Interviewer: The target is a helix-hairpin-helix DNA-binding motif class 1 domain-containing protein, possibly a single domain: MARQELATLREQLLAVKGIGPETADSILLYALQKPVFVVDTYTKRILSRHGLIKAQADYTLLQGIFMHNLKKDVPLFKEYHALLVKLGKDFCRKQNPKCEICPLWSIKNV

The starting nanobody, numbered sequentially, is: QVQLQESGGGLVQAGGSLRLSCAASGSISGIVATGWYRQAPGKQRELLASINLGIFPKYADSVKDRFTISRDNAKNTVYLQINSLKPEDTAVYYCNSREYLGGGYFEDYWGQGTQVTVSS

Here is the predicted structure of the unmutated complex.
């Protein structure tokens, strides 16, 4: 029931010209409080640079990685999305990345 | 603030296995990685494995064939399965969780450690 409502809402949002999956899922998560994970440019860049995904991985695949491995929970999805944005802005920047001090991939072999 | 408690260490014969547990309590908001380290007497603490973003395991090259990290979301517990143990694996094993606070700040939270002793 709730899954059918979510899929219907998402389809309606995607039908609006200029609204892609990221924007639709942001509206669903933040405005409509639906448990859908938002994949953005920061998430793609972080995962790609760490070799955790292939460079050509599509939005649905990336979203599925998080939604399969995390509890489907609106507050949790908001927290994870915000964390990935912070990491992308502060460390995994498009230009001049700060990889050596990044809390995520400063883990090294000894 | 998060508190970590390791368990599952002990004395084991060479070739044996142990499963170490790291139970987390308190707030886990902002945790970017939880990992396992070890420290043998007179040696520096070394990273063995981490589970990044609660999803993506990473391993030190020295242990990737023998150690497995996993997470139980329901229990807020991270496990390290350590197989084919050798006497050189003898150490205190520590759990660490790393939190990103924003603004370039992060913190590391450590457990008290659990002893693993491998007899030949």
């Amino acid at each position: 029931m709730a899954r059918q409502e979510l899929a219907t809402l998402r389809e309606q949002l995607l039908a609006v010209k200029g609204i892609g999956p990221e924007t639709a899922d942001s509206i669903l998560l933040y405005a409509l409080q639906k448990p859908v994970f938002v994949v953005d440019t920061y998430t793609k860049r972080i995962l790609s640079r760490h070799g955790l995904i292939k460079a050509q991985a599509d939005y649905t695949l990336l979203q599925g990685i998080f939604m399969h491995n995390l509890k489907k929970d609106v507050p949790l999805f908001k927290e994870y999305h915000a964390l990935l944005v912070k990491l992308g802005k502060d460390f995994c920047r498009k230009q001049n990345p700060k990889c050596e001090i990044c809390p995520l991939w400063s883990i090294k072999n000894v | 603030q998060v508190q970590l408690q390791e368990s599952g260490g002990g004395l084991v014969q060479a070739g044996g296995s142990l499963r170490l547990s790291c139970a987390a309590s308190g707030s886990i908001s902002g945790i970017v990685a939880t990992g396992w380290y070890r420290q043998a007497p007179g040696k520096q603490r070394e990273l063995l494995a981490s589970i990044n973003l609660g999803i993506f395991p990473k391993y030190a090259d020295s242990v990737k064939d023998r150690f497995t990290i996993s997470r139980d979301n329901a229990k807020n517990t991270v496990y390290l399965q350590i197989n084919s143990l050798k006497p050189e694996d003898t150490a205190v094993y520590y759990c660490n969780s790393r939190e990103y606070l924003g603004g370039g700040y992060f913190e590391d939270y450590w457990g008290q450690g659990t002893q693993v002793t491998v007899s030949s």

Designer: All structures and binding changes here are computational predictions, not measurements.

Interviewer: What does tyrosine in place of the nanobody's Val32 do?

Designer: Val32, in CDR1, rests against target Leu83, Leu87 and Pro103. The edit is predicted to weaken binding. Tyrosine reaches target Leu104, but both it and binder Tyr100 lose Leu87, suggesting that the ring fits awkwardly.

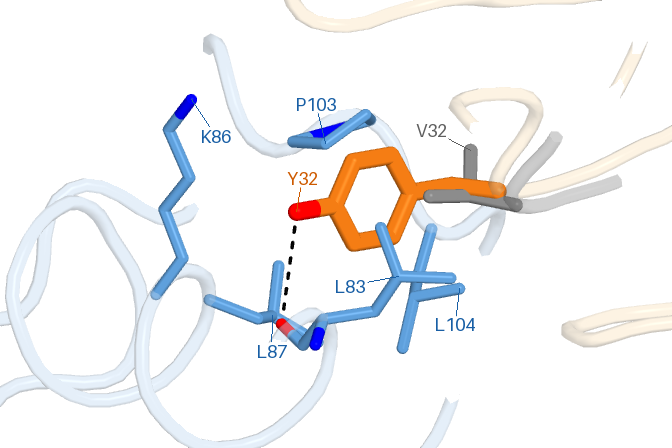
Tyrosine (orange) in place of Val32 (gray), with target residues including Leu83, Leu87 and Pro103 in blue. Only one of the repeated predictions is pictured each time, with dashes for its possible hydrogen bonds; the discussion ignores those that don't recur across predictions.

Interviewer: And leucine in place of Phe56?

Designer: This CDR2 ring contacts target Leu47, Leu52 and Ile65. The mutant is a poorer predicted binder. Leucine keeps Leu52 and adds target His50 but loses the other two, so it may be too small for this hydrophobic patch.

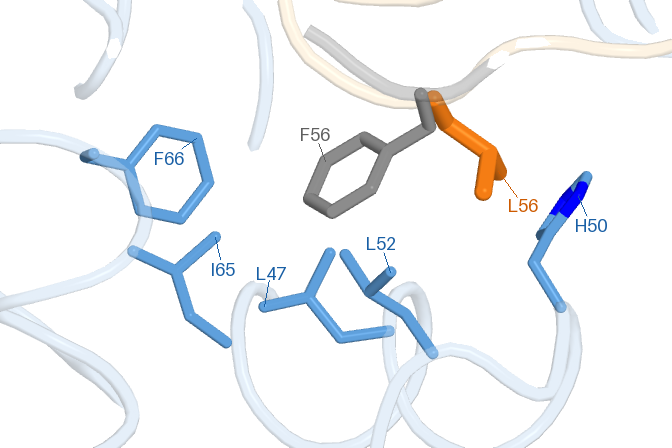
Leucine in place of Phe56, with target Leu47, His50, Leu52 and Ile65.

Interviewer: What about serine in place of Asn52 with alanine in place of Leu53?

Designer: Both CDR2 residues touch target Leu104, and Leu53 also meets target Leu84. The pair is predicted to be strongly deleterious. Serine preserves a hydrogen bond to Leu104's backbone, while alanine loses both leucines and a backbone hydrogen bond to target Tyr80. Lost packing is plausibly responsible, though neither edit is isolated.

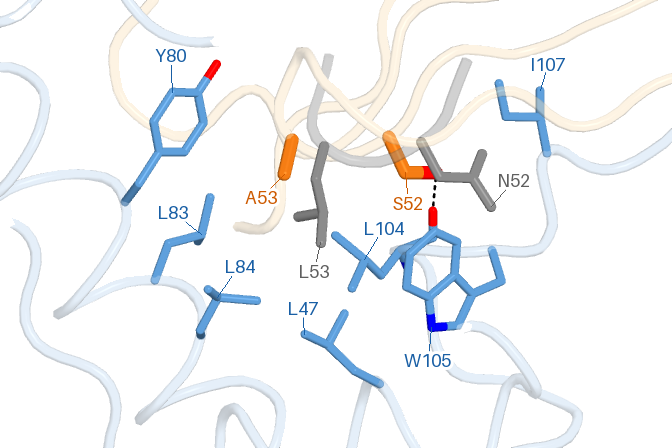
Serine and alanine in place of Asn52 and Leu53, with target Tyr80, Leu84 and Leu104.

Interviewer: Valine in place of Ile55?

Designer: Ile55, in CDR2, lies against target Phe66, Asn69 and Leu70. The mutant underperforms in silico. Valine keeps those partners and adds target Ile65, but binder Leu53 loses its bond to target Tyr80. Perhaps the shorter side chain makes the loop settle differently.

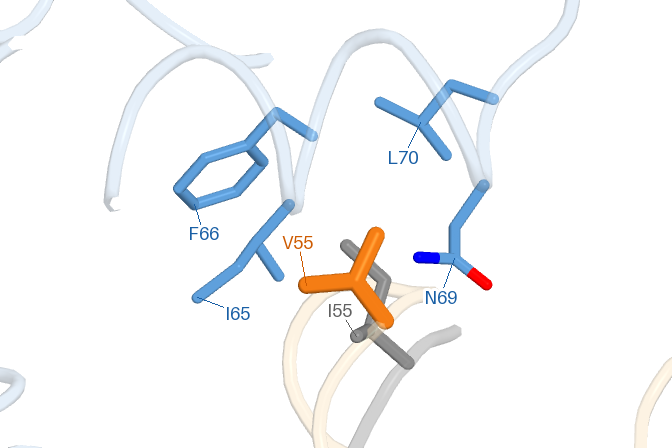
Valine in place of Ile55, with target Ile65, Phe66, Asn69 and Leu70.

Interviewer: How does tryptophan in place of Gly104 fare?

Designer: This CDR3 glycine only grazes target Asp90 and Phe91. The edit is expected to reduce affinity sharply. The mutant cannot be placed reliably, so contacts offer no explanation; the loop may need glycine's flexibility or small size.

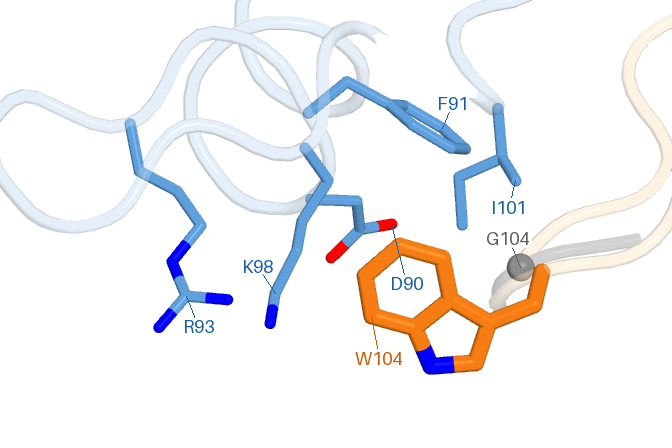
Tryptophan in place of Gly104, with target Asp90 and Phe91.

Interviewer: And glutamate in place of Phe106?

Designer: Phe106, in CDR3, leans on target Pro103. The edit is predicted to be deleterious. Glutamate retains that contact and forms a salt bridge with target Lys108, which may not repay the cost of stripping water from a carboxylate.

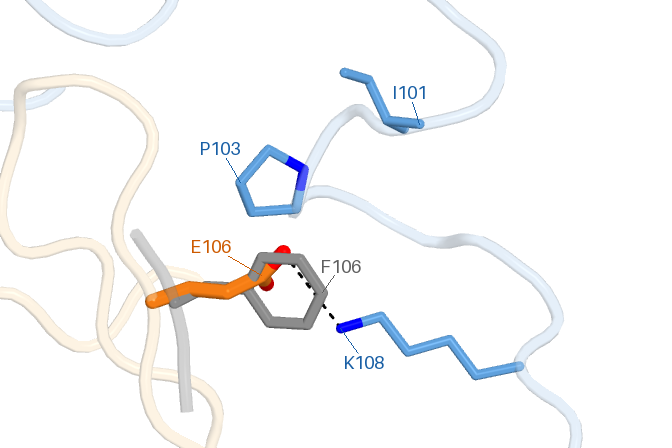
Glutamate in place of Phe106, with target Pro103 and Lys108.

Interviewer: What about tryptophan in place of Phe56?

Designer: Phenylalanine sits against target Leu47, Leu52 and Ile65. Tryptophan is predicted to strengthen binding, and this mutant becomes the parent sequence. In a shifted pose, it exchanges Ile65 for target Ile46, His50 and Leu104 and hydrogen-bonds to His50. The larger ring probably fills the patch more fully.

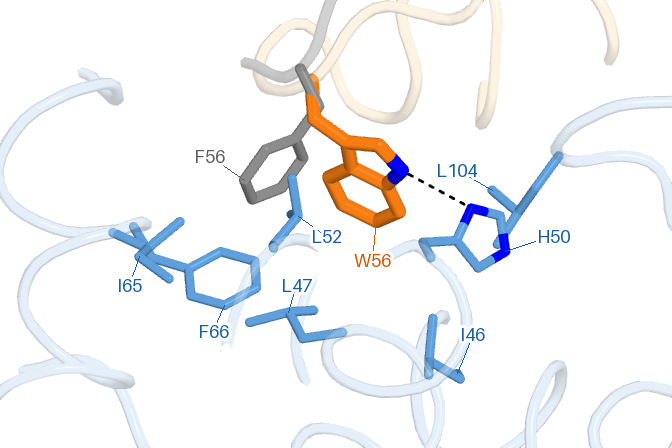
Tryptophan in place of Phe56, with target Ile46, Leu47, His50 and Leu52.

Interviewer: Arginine in place of Ser50, together with tyrosine in place of Leu53?

Designer: In CDR2, Ser50 touches target Trp105, and Leu53 touches target Tyr80 and Leu84. This mutant underperforms the parent sequence in silico. Arginine bonds to target Pro103's backbone and tyrosine spreads onto target Leu83 and Leu87, but the pose moves and binder Val32 loses Pro103. The combined bulk may displace existing packing.

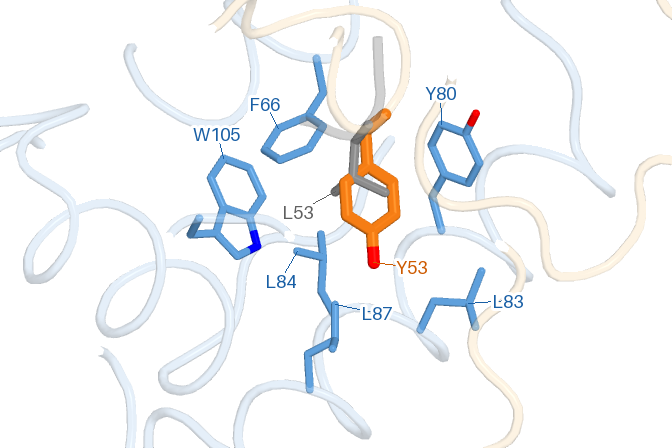
Tyrosine in place of Leu53, with target Tyr80, Leu83, Leu84 and Leu87.

Interviewer: What happens with tyrosines in place of both Ile55 and Trp56?

Designer: Ile55 covers target Phe66, Asn69 and Leu70, while Trp56 occupies the patch around target His50. Predicted binding is much weaker. The pose changes, leaving binder Tyr55 with only Asn69 and Tyr56 without a stable partner. These more polar rings seem to fit poorly, though either could be responsible.

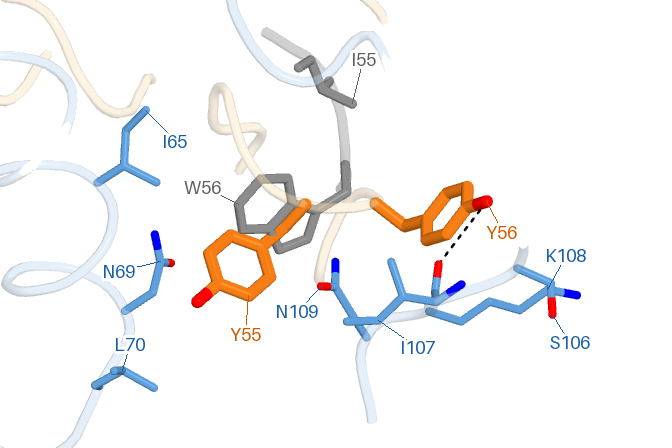
Tyrosines in place of Ile55 and Trp56, with the old binder overlaid on the new pose and target Ile65, Asn69 and Leu70.

Interviewer: Proline in place of Gly30?

Designer: This CDR1 glycine's backbone hydrogen-bonds to target Glu79. The edit is predicted to be neutral and is not kept. Proline lacks an amide hydrogen and loses the bond, but resting against target Glu79 and Tyr80 may compensate.

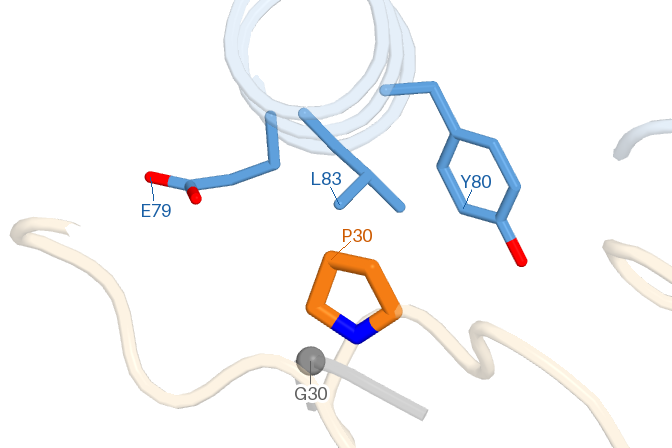
Proline in place of Gly30, with the old binder overlaid on the new pose and target Glu79 and Tyr80.

Interviewer: And tyrosine in place of Val32 with phenylalanine in place of Tyr100?

Designer: Val32 meets target Leu83, Leu87, Pro103 and Leu104. Tyr100, in CDR3, contacts target Lys86, Leu87 and Phe91 and hydrogen-bonds to Asp90. The mutant is a far poorer predicted binder. Both positions lose Leu87, and phenylalanine touches only Leu83. The missing hydroxyl probably matters, but binder Tyr32 is already unfavorable alone.

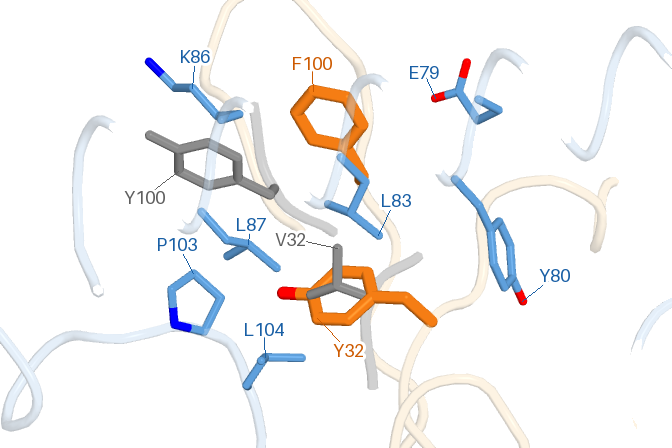
Tyrosine and phenylalanine in place of Val32 and Tyr100, with target Leu83, Lys86 and Leu87.

Interviewer: What about phenylalanine in place of Val32?

Designer: Valine bridges target Leu83 and Leu87 on a helix and Pro103 and Leu104 on a loop. The edit is expected to reduce affinity. Like tyrosine, phenylalanine loses Leu87, which points to the ring's bulk as the problem.

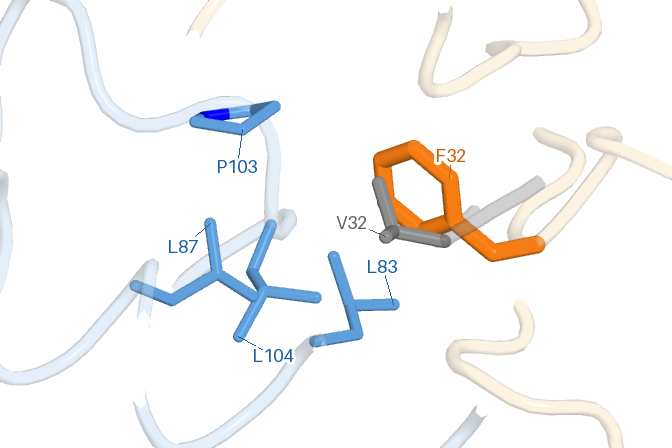
Phenylalanine in place of Val32, with target Leu83, Leu87, Pro103 and Leu104.

Interviewer: And leucine in place of Val32?

Designer: Valine starts from that same bridging position. Leucine is predicted to weaken binding greatly. It loses target Leu83 and Leu104, while binder Tyr100 loses packing against target Leu87 and Asp90. Even modest enlargement here apparently disturbs the neighbors.

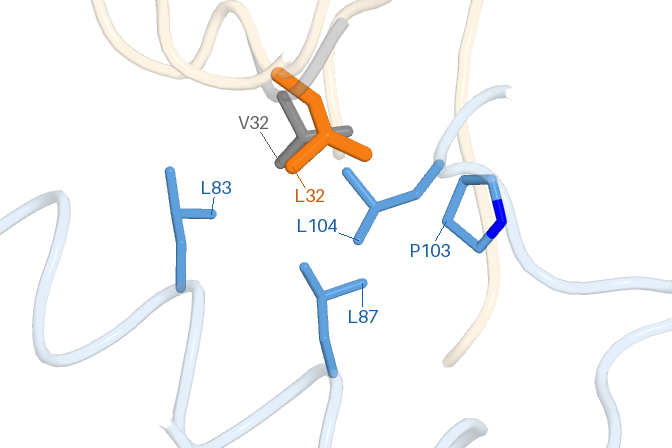
Leucine in place of Val32, with target Leu83, Leu87, Pro103 and Leu104.

Interviewer: How about arginine in place of Phe106?

Designer: The ring's partner is target Pro103. Arginine is predicted to be beneficial and joins the parent sequence. It keeps Pro103, lies along target Ile101 and hydrogen-bonds to the backbones of target Ile101 and Cys102. Unlike phenylalanine or glutamate, it can donate to backbone carbonyls, which likely explains the preference.

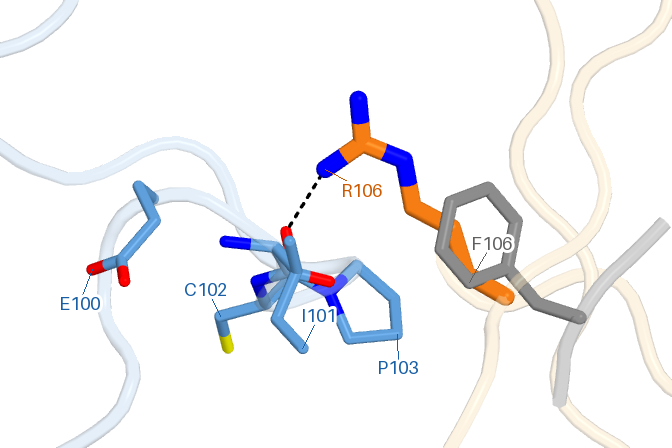
Arginine in place of Phe106, with target Ile101, Cys102 and Pro103.

Interviewer: Glutamine in place of Asn52?

Designer: Asn52 now touches target Leu104 and bonds to target Trp105's backbone. The mutant underperforms in silico. Glutamine keeps both interactions and presses against Trp105, while binder Ala33 and Tyr37 lose that tryptophan. Its extra length may crowd them out.

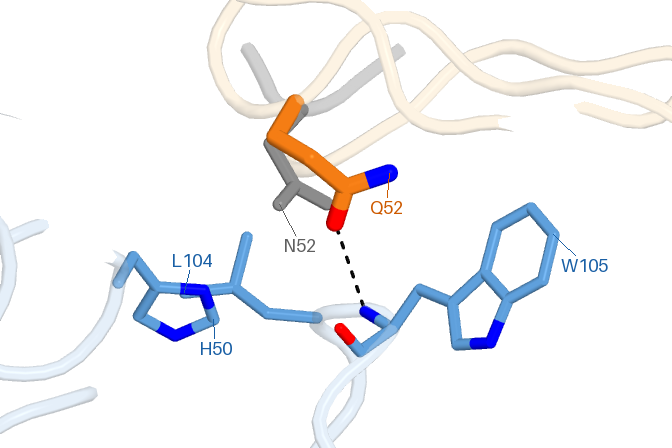
Glutamine in place of Asn52, with target Leu104 and Trp105.

Interviewer: What about asparagine in place of Ile55 with methionine in place of Tyr105?

Designer: Ile55 contacts target Phe66, Asn69, Leu70 and Tyr80; Tyr105, in CDR3, just brushes target Phe91. The pair is expected to reduce affinity severely. No dependable binding arrangement emerges. A polar amide on a largely hydrophobic surface is a plausible cause, but the edits cannot be separated.

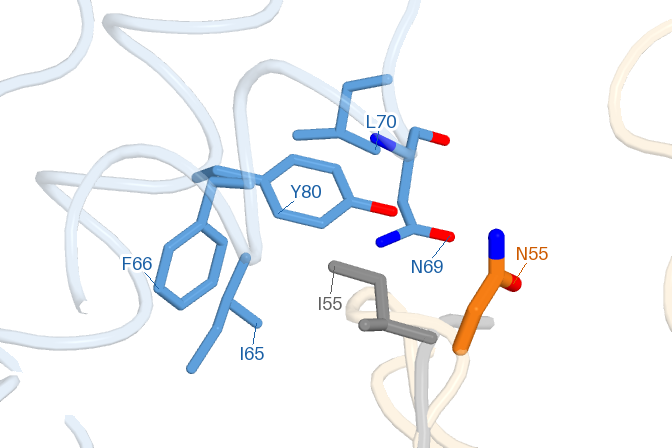
Asparagine in place of Ile55, overlaid on the earlier pose, with target Phe66, Asn69, Leu70 and Tyr80.

Interviewer: And alanine in place of Val32 with phenylalanine in place of Trp56?

Designer: Val32 now touches target Leu83, Pro103 and Leu104, and Trp56 meets target Ile46, Leu47, His50 and Leu52. The mutant is a better predicted binder, so both edits enter the parent sequence. Alanine only skims valine's partners, phenylalanine resumes its original contacts, and binder Ala33 and Leu53 gain target Leu104. A smaller residue 32 may let its neighbors settle closer, but neither edit earns the credit alone.

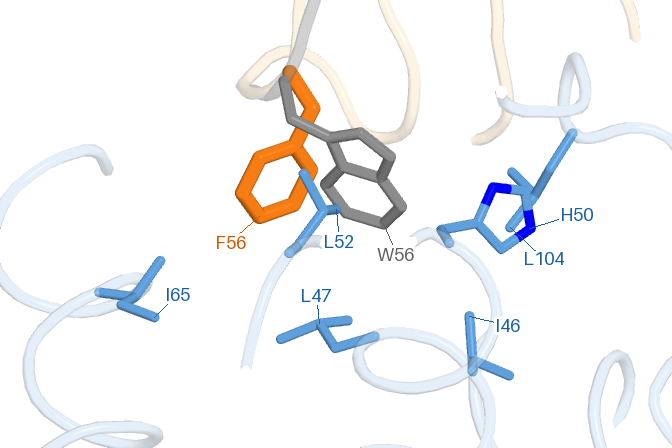
Phenylalanine in place of Trp56, with target Leu47, Leu52 and Ile65.

Interviewer: Glycine in place of Ile55?

Designer: Isoleucine still covers target Phe66, Asn69 and Leu70. The edit is predicted to be highly deleterious. The binder's placement becomes uncertain, possibly because glycine both removes hydrophobic packing and loosens the loop.

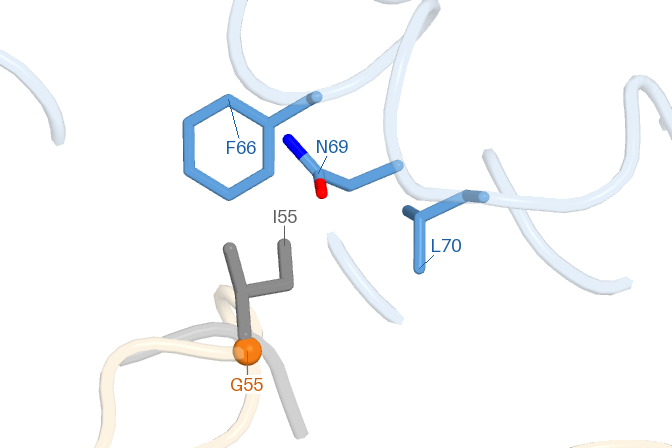
Glycine in place of Ile55, overlaid on the earlier pose, with target Phe66, Asn69 and Leu70.

Interviewer: What does phenylalanine in place of Ile31 do?

Designer: Ile31, in CDR1, touches target Glu79, Tyr80 and Leu83. Predicted binding is essentially unchanged, and the parent sequence stays. Phenylalanine makes no consistent contact, suggesting that this side chain contributes little.

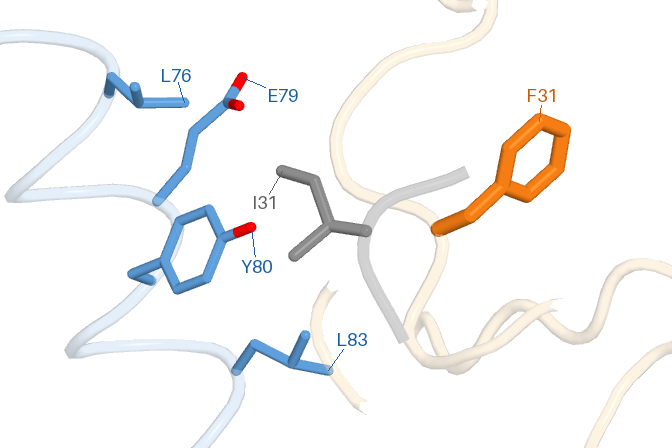
Phenylalanine in place of Ile31, with target Glu79, Tyr80 and Leu83.

Interviewer: Which design is best overall?

Designer: The one with alanine in place of Val32 and arginine in place of Phe106, with Phe56 restored. It far outperforms the start in silico, and its interface is confidently modelled: QVQLQESGGGLVQAGGSLRLSCAASGSISGIAATGWYRQAPGKQRELLASINLGIFPKYADSVKDRFTISRDNAKNTVYLQINSLKPEDTAVYYCNSREYLGGGYREDYWGQGTQVTVSS

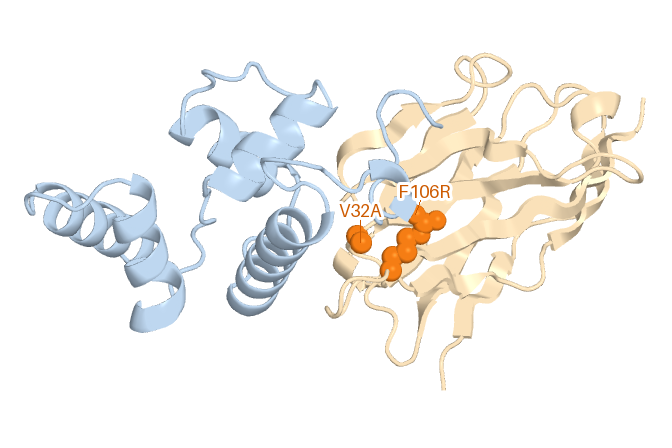
The final complex, with the target pale blue, the binder pale orange and side chains that differ from the start as orange spheres.

Interviewer: So what does this target want from a binder?

Designer: The predictions favor a hydrophobic CDR2: Leu53 against target Leu84 and Leu104, Ile55 against target Phe66 and Leu70, and an aromatic residue 56 against target Leu47 and Leu52. Tryptophan is preferred there in the starting background, while the best design pairs phenylalanine with Ala32.

They also favor well-placed hydrogen bonds, from binder Asn52 and Arg106 to the target backbone around Cys102 to Trp105, and probably from binder Tyr100 to target Asp90. Binder positions 30 and 31 appear more tolerant.

On the binder, the predictions argue against enlarging residue 32 beyond valine, shortening Ile55, lengthening Asn52, or placing leucine at 56, tryptophan at 104 or glutamate at 106.